# Shaping a minibinder against archaeal ribosomal protein eL18

The binder covers a largely helical surface of eL18, a protein of the large ribosomal subunit in Archaea. Methionine, valine, alanine and leucine make part of this surface nonpolar, while arginines and acidic residues supply charge.

Target sequence: MVFLMLNNELKMAIRVLKAASRGGGKPIWGALADELDKPKRRRVAVNLSRIGRHSGEGDVVAVPGKVLASGLLGAGVTVAAYSFSESAKTKIIAAGSRAVSLTDLLDEGVAPSRIKILK

Starting binder, 90 residues: MAEFALKLRNKVRTFRMMVGVAKSNQEKRDLHEFAVYRLGKATPEKIRELRREVKSGKIGKKEGERLIKEAERLVEENAREARRILEAFL

Predicted structure:
Amino acid sequence: MVFLMLNNELKMAIRVLKAASRGGGKPIWGALADELDKPKRRRVAVNLSRIGRHSGEGDVVAVPGKVLASGLLGAGVTVAAYSFSESAKTKIIAAGSRAVSLTDLLDEGVAPSRIKILK
Amino acid sequence: MAEFALKLRNKVRTFRMMVGVAKSNQEKRDLHEFAVYRLGKATPEKIRELRREVKSGKIGKKEGERLIKEAERLVEENAREARRILEAFL
Repeated sequence: MVFLMLNNELKMAIRVLKAASRGGGKPIWGALADELDKPKRRRVAVNLSRIGRHSGEGDVVAVPGKVLASGLLGAGVTVAAYSFSESAKTKIIAAGSRAVSLTDLLDEGVAPSRIKILK
Repeated sequence: MAEFALKLRNKVRTFRMMVGVAKSNQEKRDLHEFAVYRLGKATPEKIRELRREVKSGKIGKKEGERLIKEAERLVEENAREARRILEAFL
């Protein structure tokens, strides 16, 4: 049961992001979907230390994969990913930053030009 | 609660935009299934948040129960709206 729901959730997220690329003509959503559509062994995993080195207050960082908890992140950063380790989510929130899903980022209507893809 | 209601409405708005550019009725149905799933997932998440606030004393028990019922009602309203949107596009 859980396995089937998780697999369906990933496929649906990819479909929504691809549809968003068509609807708005904004390639960033398609690029994120393409990365998620890769085989599991090629999917991205990024630590907070890497996100912290490439972001600052007010930045929106999209990870087309999983965010891991190693390192530190500053305040005022919105981190969007397909998934987060629980430790990573806790550290992000404790730092005064936001952890959201990629589809929630889409829902919020953040301007594509503000989004930095990090792999 | 106002922030929660807005989050639900945003999910339905995203669904409306996506179903409007879907290439087939099957894609529209798939997008609807995911929208309903996301709306449904929001309920237990909000309930856990409200229960923590009751336990910590931030809100009273009666107010917590009222807010849980309101959260459930909002999710049901938005699920019905998503269904109406799907039917309009089929």

All structures and binding outcomes described here are computational estimates, and none has been measured.

The binder meets the target mainly through its first two helices. Each mutant is built on the running best and compared with it, and its substitutions are carried forward only if it improves on that design.

## The acidic patches and the first helix

K41→R, in the binder's second helix, is predicted to be harmless. Lysine forms a salt bridge with target E9, and arginine keeps it, so either positive side chain seems to serve. Binder R38 also gains a hydrogen bond to target T103, with no evident benefit.

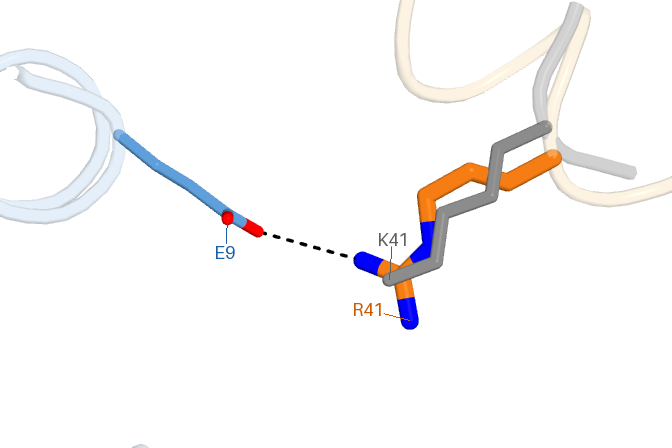
K41→R beside target E9, with the old side chain in gray, the new one in orange and target residues in blue. Dashes in these pictures mark polar contacts in a single prediction; only those that persist from model to model count as bonds in the text.

With R73→K, the modelled interaction stays about the same. This position is in the third helix, where neither side chain makes lasting contact with the target.

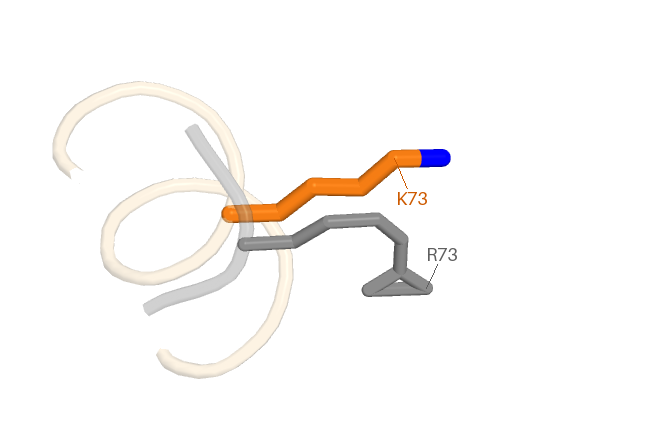
R73→K, with no target residue near enough to be drawn.

The modelled interaction gets weaker with K11→H. From the first helix, lysine forms salt bridges with target D104 and D107, whereas the mutant cannot be placed reliably on the target. Histidine is shorter and mostly uncharged at neutral pH, so it is probably a poor partner for this acidic pair.

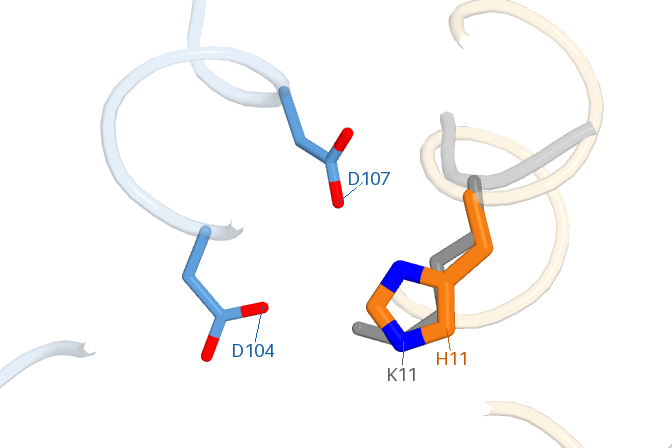
K11→H with target D104 and D107.

V21→L makes little predicted difference. Both side chains rest against target G23 from the end of the first helix. Binder K23 no longer lies near the similarly charged target R22, but that relief brings no clear gain.

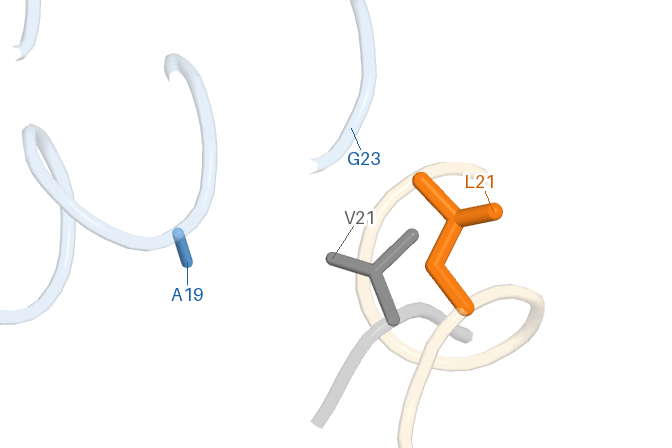
V21→L with target A19 and G23.

M18→P is predicted to be very harmful. Methionine lies against target A19 and A20, and the proline mutant has no dependable bound arrangement. Proline lacks the backbone hydrogen needed for helical hydrogen bonding, so it likely distorts the first helix as well as giving up nonpolar contact.

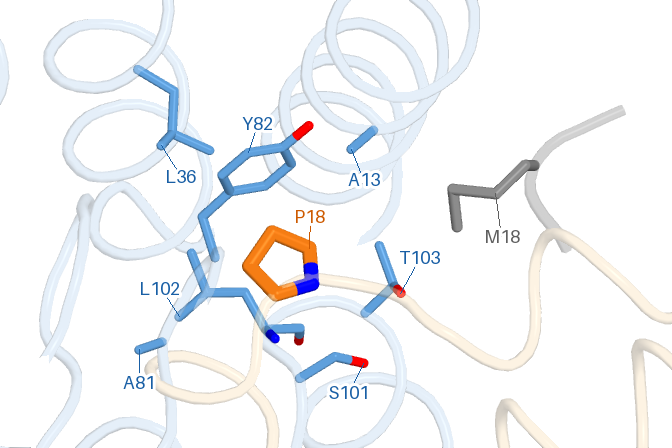
M18→P, with the mutant overlaid on the earlier design's pose and target A13, L36, A81, Y82, S101, L102 and T103 drawn.

## Where the second helix meets the target

E33→K leaves the modelled interaction essentially unchanged. Neither residue touches the target consistently, which may be why reversing the charge is tolerated.

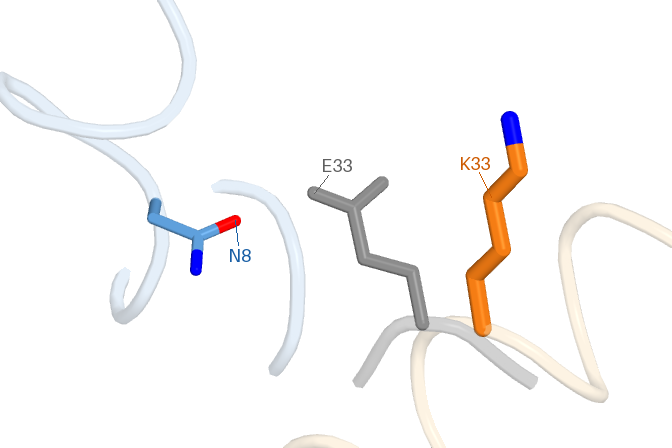
E33→K near target N8.

Together, E27→Y/R38→Y are predicted to be harmful. In the running best, binder E27 pairs with target R22, and binder R38 with target D104 and D107. The mutant's position on the target is too uncertain to assign contacts. Losing complementary charges is a plausible cause, though the effects of the two substitutions cannot be separated.

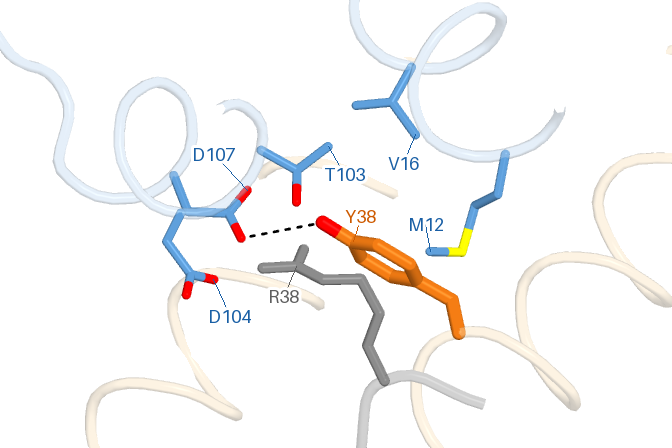
R38→Y with target M12, V16, T103, D104 and D107.

With L31→F, the modelled interaction gets much stronger, and this mutant replaces the starting design as the running best. Leucine has no consistent target contact, but phenylalanine reaches target M12, R15, V16 and A19. Its broad ring probably fills space that leucine leaves open, covering nonpolar side chains and the hydrocarbon stem of the arginine. Nearby, binder M18 gains contact with target V16, and binder E27 adds a salt bridge to target R15.

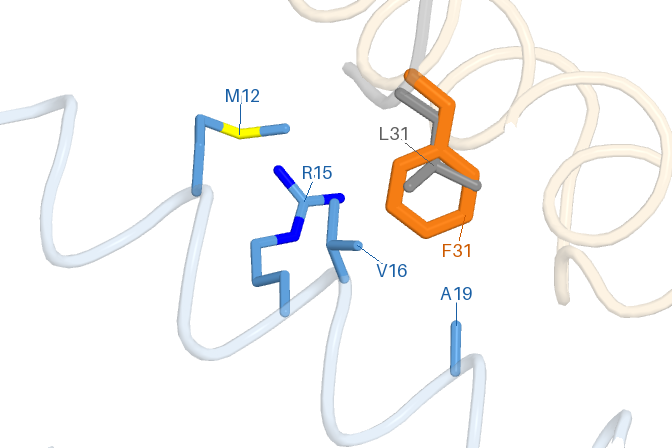
L31→F with target M12, R15, V16 and A19.

F31→S weakens the modelled interaction, so phenylalanine stays. Small, polar serine keeps none of the ring's contacts. Binder T14, V21 and E27 also lose their contacts with target L106, G23 and R15, respectively, although binder M17 picks up target A19. This suggests that the ring helps seat both helices.

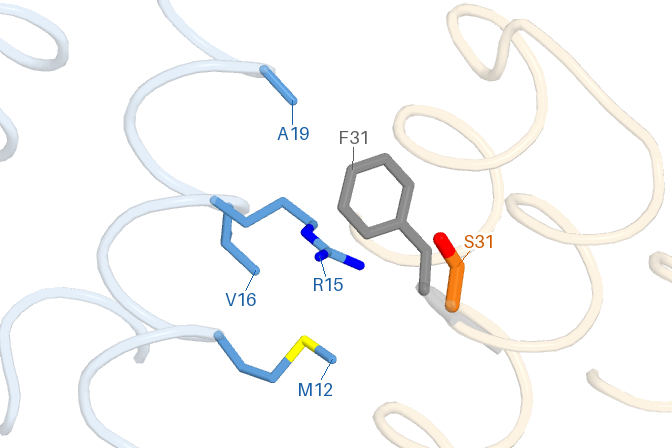
F31→S with target M12, R15, V16 and A19.

The prediction for A22→E/R38→N is a weaker interaction. In the binder's loop, alanine only grazes target R22, and glutamate forms a salt bridge with it. However, binder E27 loses its own bridge to that arginine, so one pairing replaces another. Meanwhile, asparagine gives up all that binder R38 provides: packing against target T103, a hydrogen bond to its backbone, and salt bridges to target D104 and D107. That loss is a likely cause, but the double mutant does not isolate it.

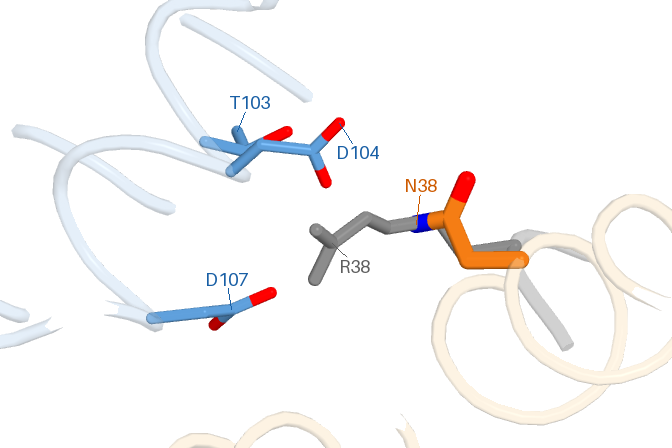
R38→N with target T103, D104 and D107.

R38→P makes the modelled interaction much weaker. The arginine's contacts disappear again, and binder Y37 and K41 also lose their hold on target E9. New contacts from binder M17 and F34 do not compensate. Proline probably disturbs the second helix, so the size of the loss need not reflect the missing charge alone.

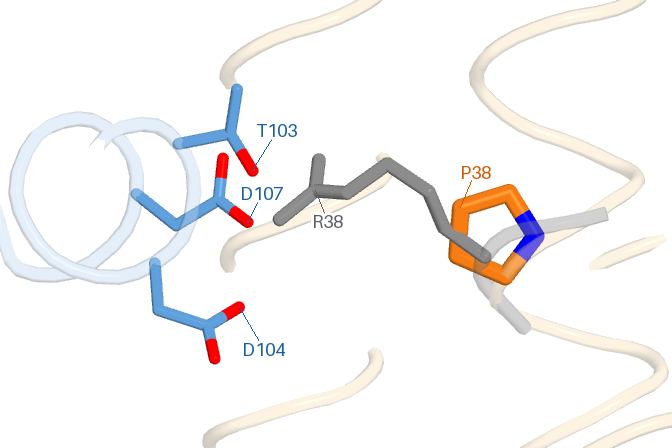
R38→P with target T103, D104 and D107.

## The target's N-terminus and the binder's loop

P44→E is predicted to be helpful and joins F31 in the running best. Proline makes no lasting target contact, and glutamate merely brushes target M1, so the contacts explain little. One possibility is that removing a proline lets this stretch of the second helix take a more regular shape.

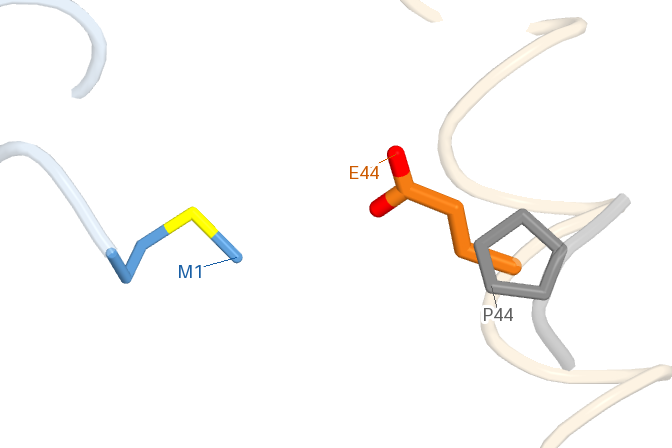
P44→E near target M1.

K23→N is predicted to be harmless, but offers no clear gain and is not kept. The loop lysine lies against target R22, putting positive charges close together, while asparagine forms a hydrogen bond with it. Binder Y37 also shifts from target M5 to L6. Better-looking local chemistry does not necessarily improve the interface as a whole.

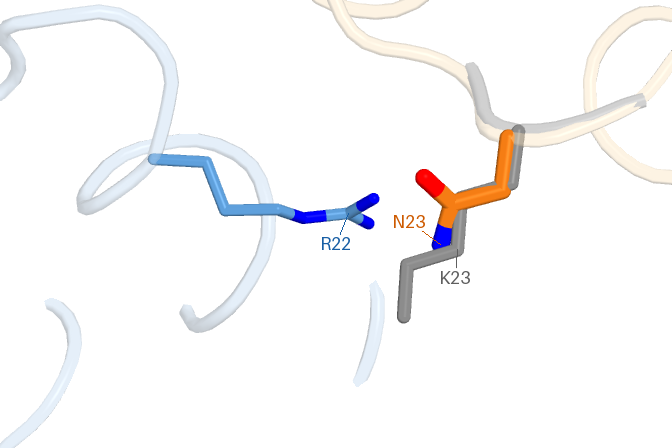
K23→N beside target R22.

With Y37→L, the modelled interaction gets weaker. From the second helix, tyrosine touches target M5 and E9 and forms a hydrogen bond with the latter. Leucine retains only the packing against E9, suggesting that the ring's reach, its hydroxyl group or both are useful here.

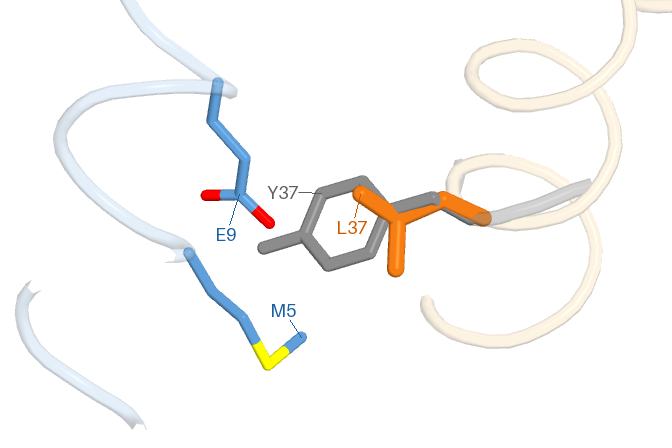
Y37→L with target M5 and E9.

## The first helix and its surroundings

K7→D/M17→W, both in the first helix, is predicted to be harmful. Binder K7 has no regular partner, but aspartate places negative charge near target D104 and D107. At position 17, methionine's glancing contact with target L106 gives way to tryptophan lying against target A20, which binder M18 no longer touches. Repulsion or crowding could each account for the result, and new second-helix contacts with target L6 do not offset it.

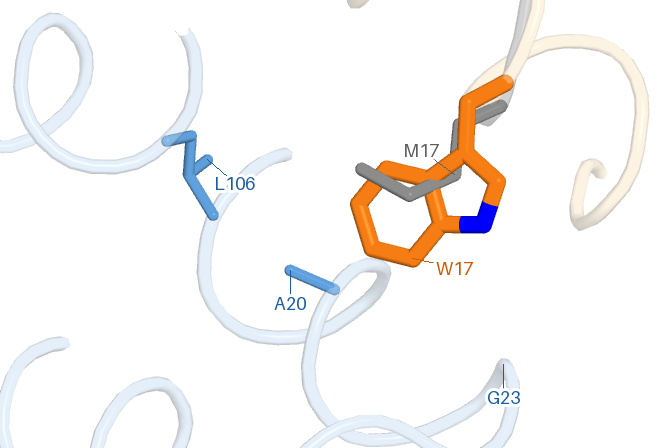
M17→W with target A20, G23 and L106.

The pair K11→Q/E27→D weakens the modelled interaction. Neutral glutamine only skims target D104 and D107, where lysine forms salt bridges. The shorter aspartate keeps the bridge to target R15 but loses the one to R22, and binder R38 loses its hydrogen bond to the backbone of target T103. The result agrees with K11→H in pointing to a need for positive charge at position 11, though either substitution may contribute.

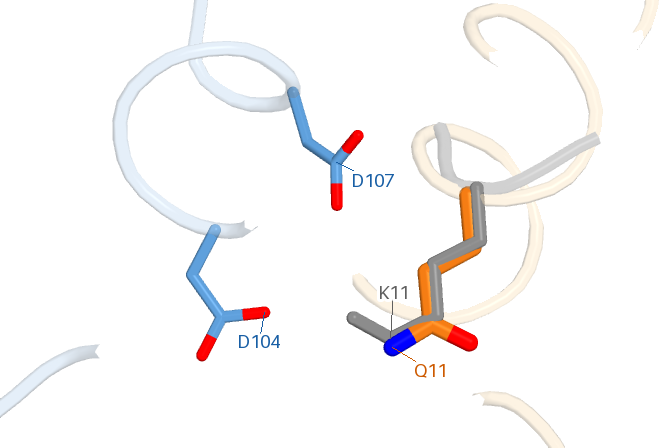
K11→Q with target D104 and D107.

K7→R is neutral in the predictions. The charge is preserved, and neither side chain settles into a contact with the target.

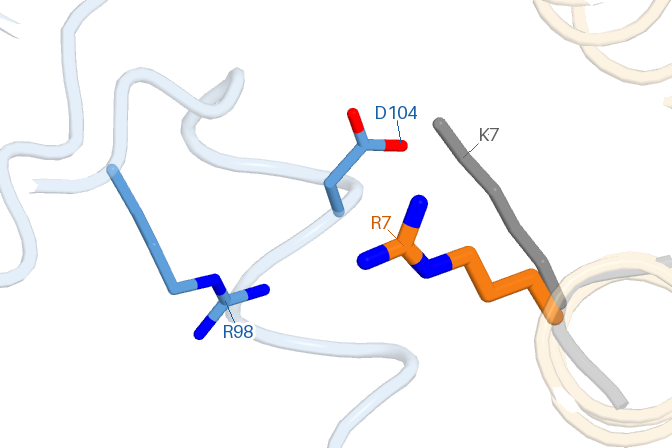
K7→R with target R98 and D104.

The modelled interaction gets stronger with M18→V/V75→F, and both substitutions are carried forward. Valine at position 18 keeps contact with target A19 and A20 but not V16. Binder M17 now also reaches target A20, while binder D30 stops packing against target R15. Position 75, in the third helix, makes no consistent target contact with either side chain. A compact valine might let the first helix settle differently, or phenylalanine might alter the binder's internal packing. The contacts do not decide the matter, and neither substitution can be credited alone.

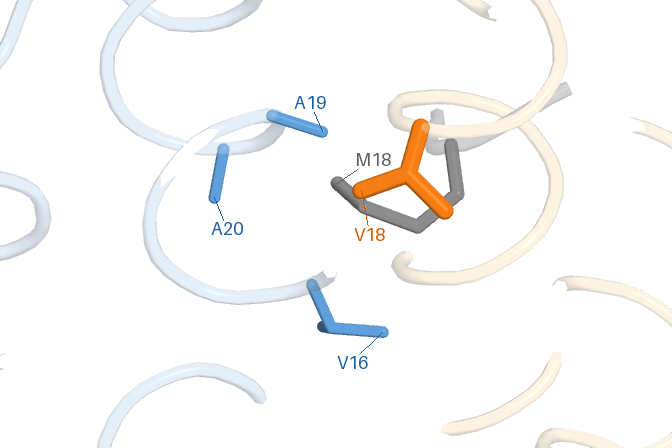
M18→V with target V16, A19 and A20.

## The whole interface

The best design overall carries M18→V/L31→F/P44→E/V75→F, and its modelled interaction is much stronger than that of the starting binder.

Final binder: MAEFALKLRNKVRTFRMVVGVAKSNQEKRDFHEFAVYRLGKATEEKIRELRREVKSGKIGKKEGERLIKEAERLFEENAREARRILEAFL

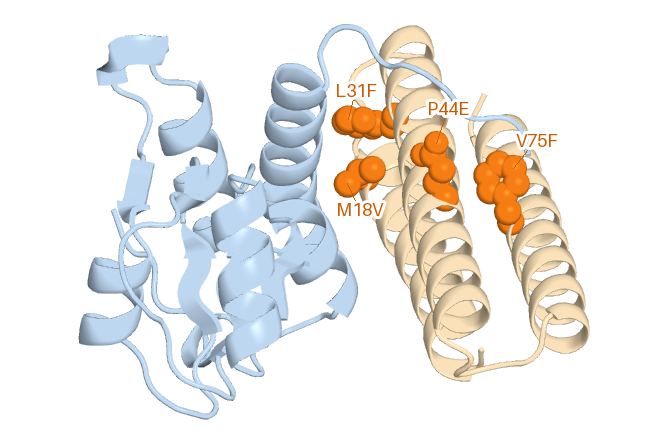
The final complex, with the target in pale blue, the binder in pale orange and side chains that differ from the start as orange spheres.

In this confidently predicted interface, binder F31 and F34 cover the target helix from M12 to A19, while binder M17, V18 and V21 continue the coverage toward target G23. Binder E33, V36, Y37 and E44 meet the target's N-terminal segment around F3, L4 and L6.

Above all, the predictions favor a large nonpolar side chain at binder position 31, where phenylalanine outperforms both leucine and serine. They favor positive side chains at positions 11 and 38, facing target D104 and D107, and tyrosine at 37, where it can both pack against and hydrogen-bond to target E9. Glutamate is preferred to proline at 44. With less certainty, because the evidence comes from paired substitutions, they favor glutamate at 27 near the target's arginines, and valine at 18 together with phenylalanine at 75.

They argue against prolines in the helices that contact the target, against removing the charges that face its acidic pair, and possibly against adding negative charge beside that pair or extra bulk at binder position 17. The favored binder presents intact helices that cover the target's nonpolar patch, with complementary charges on either side.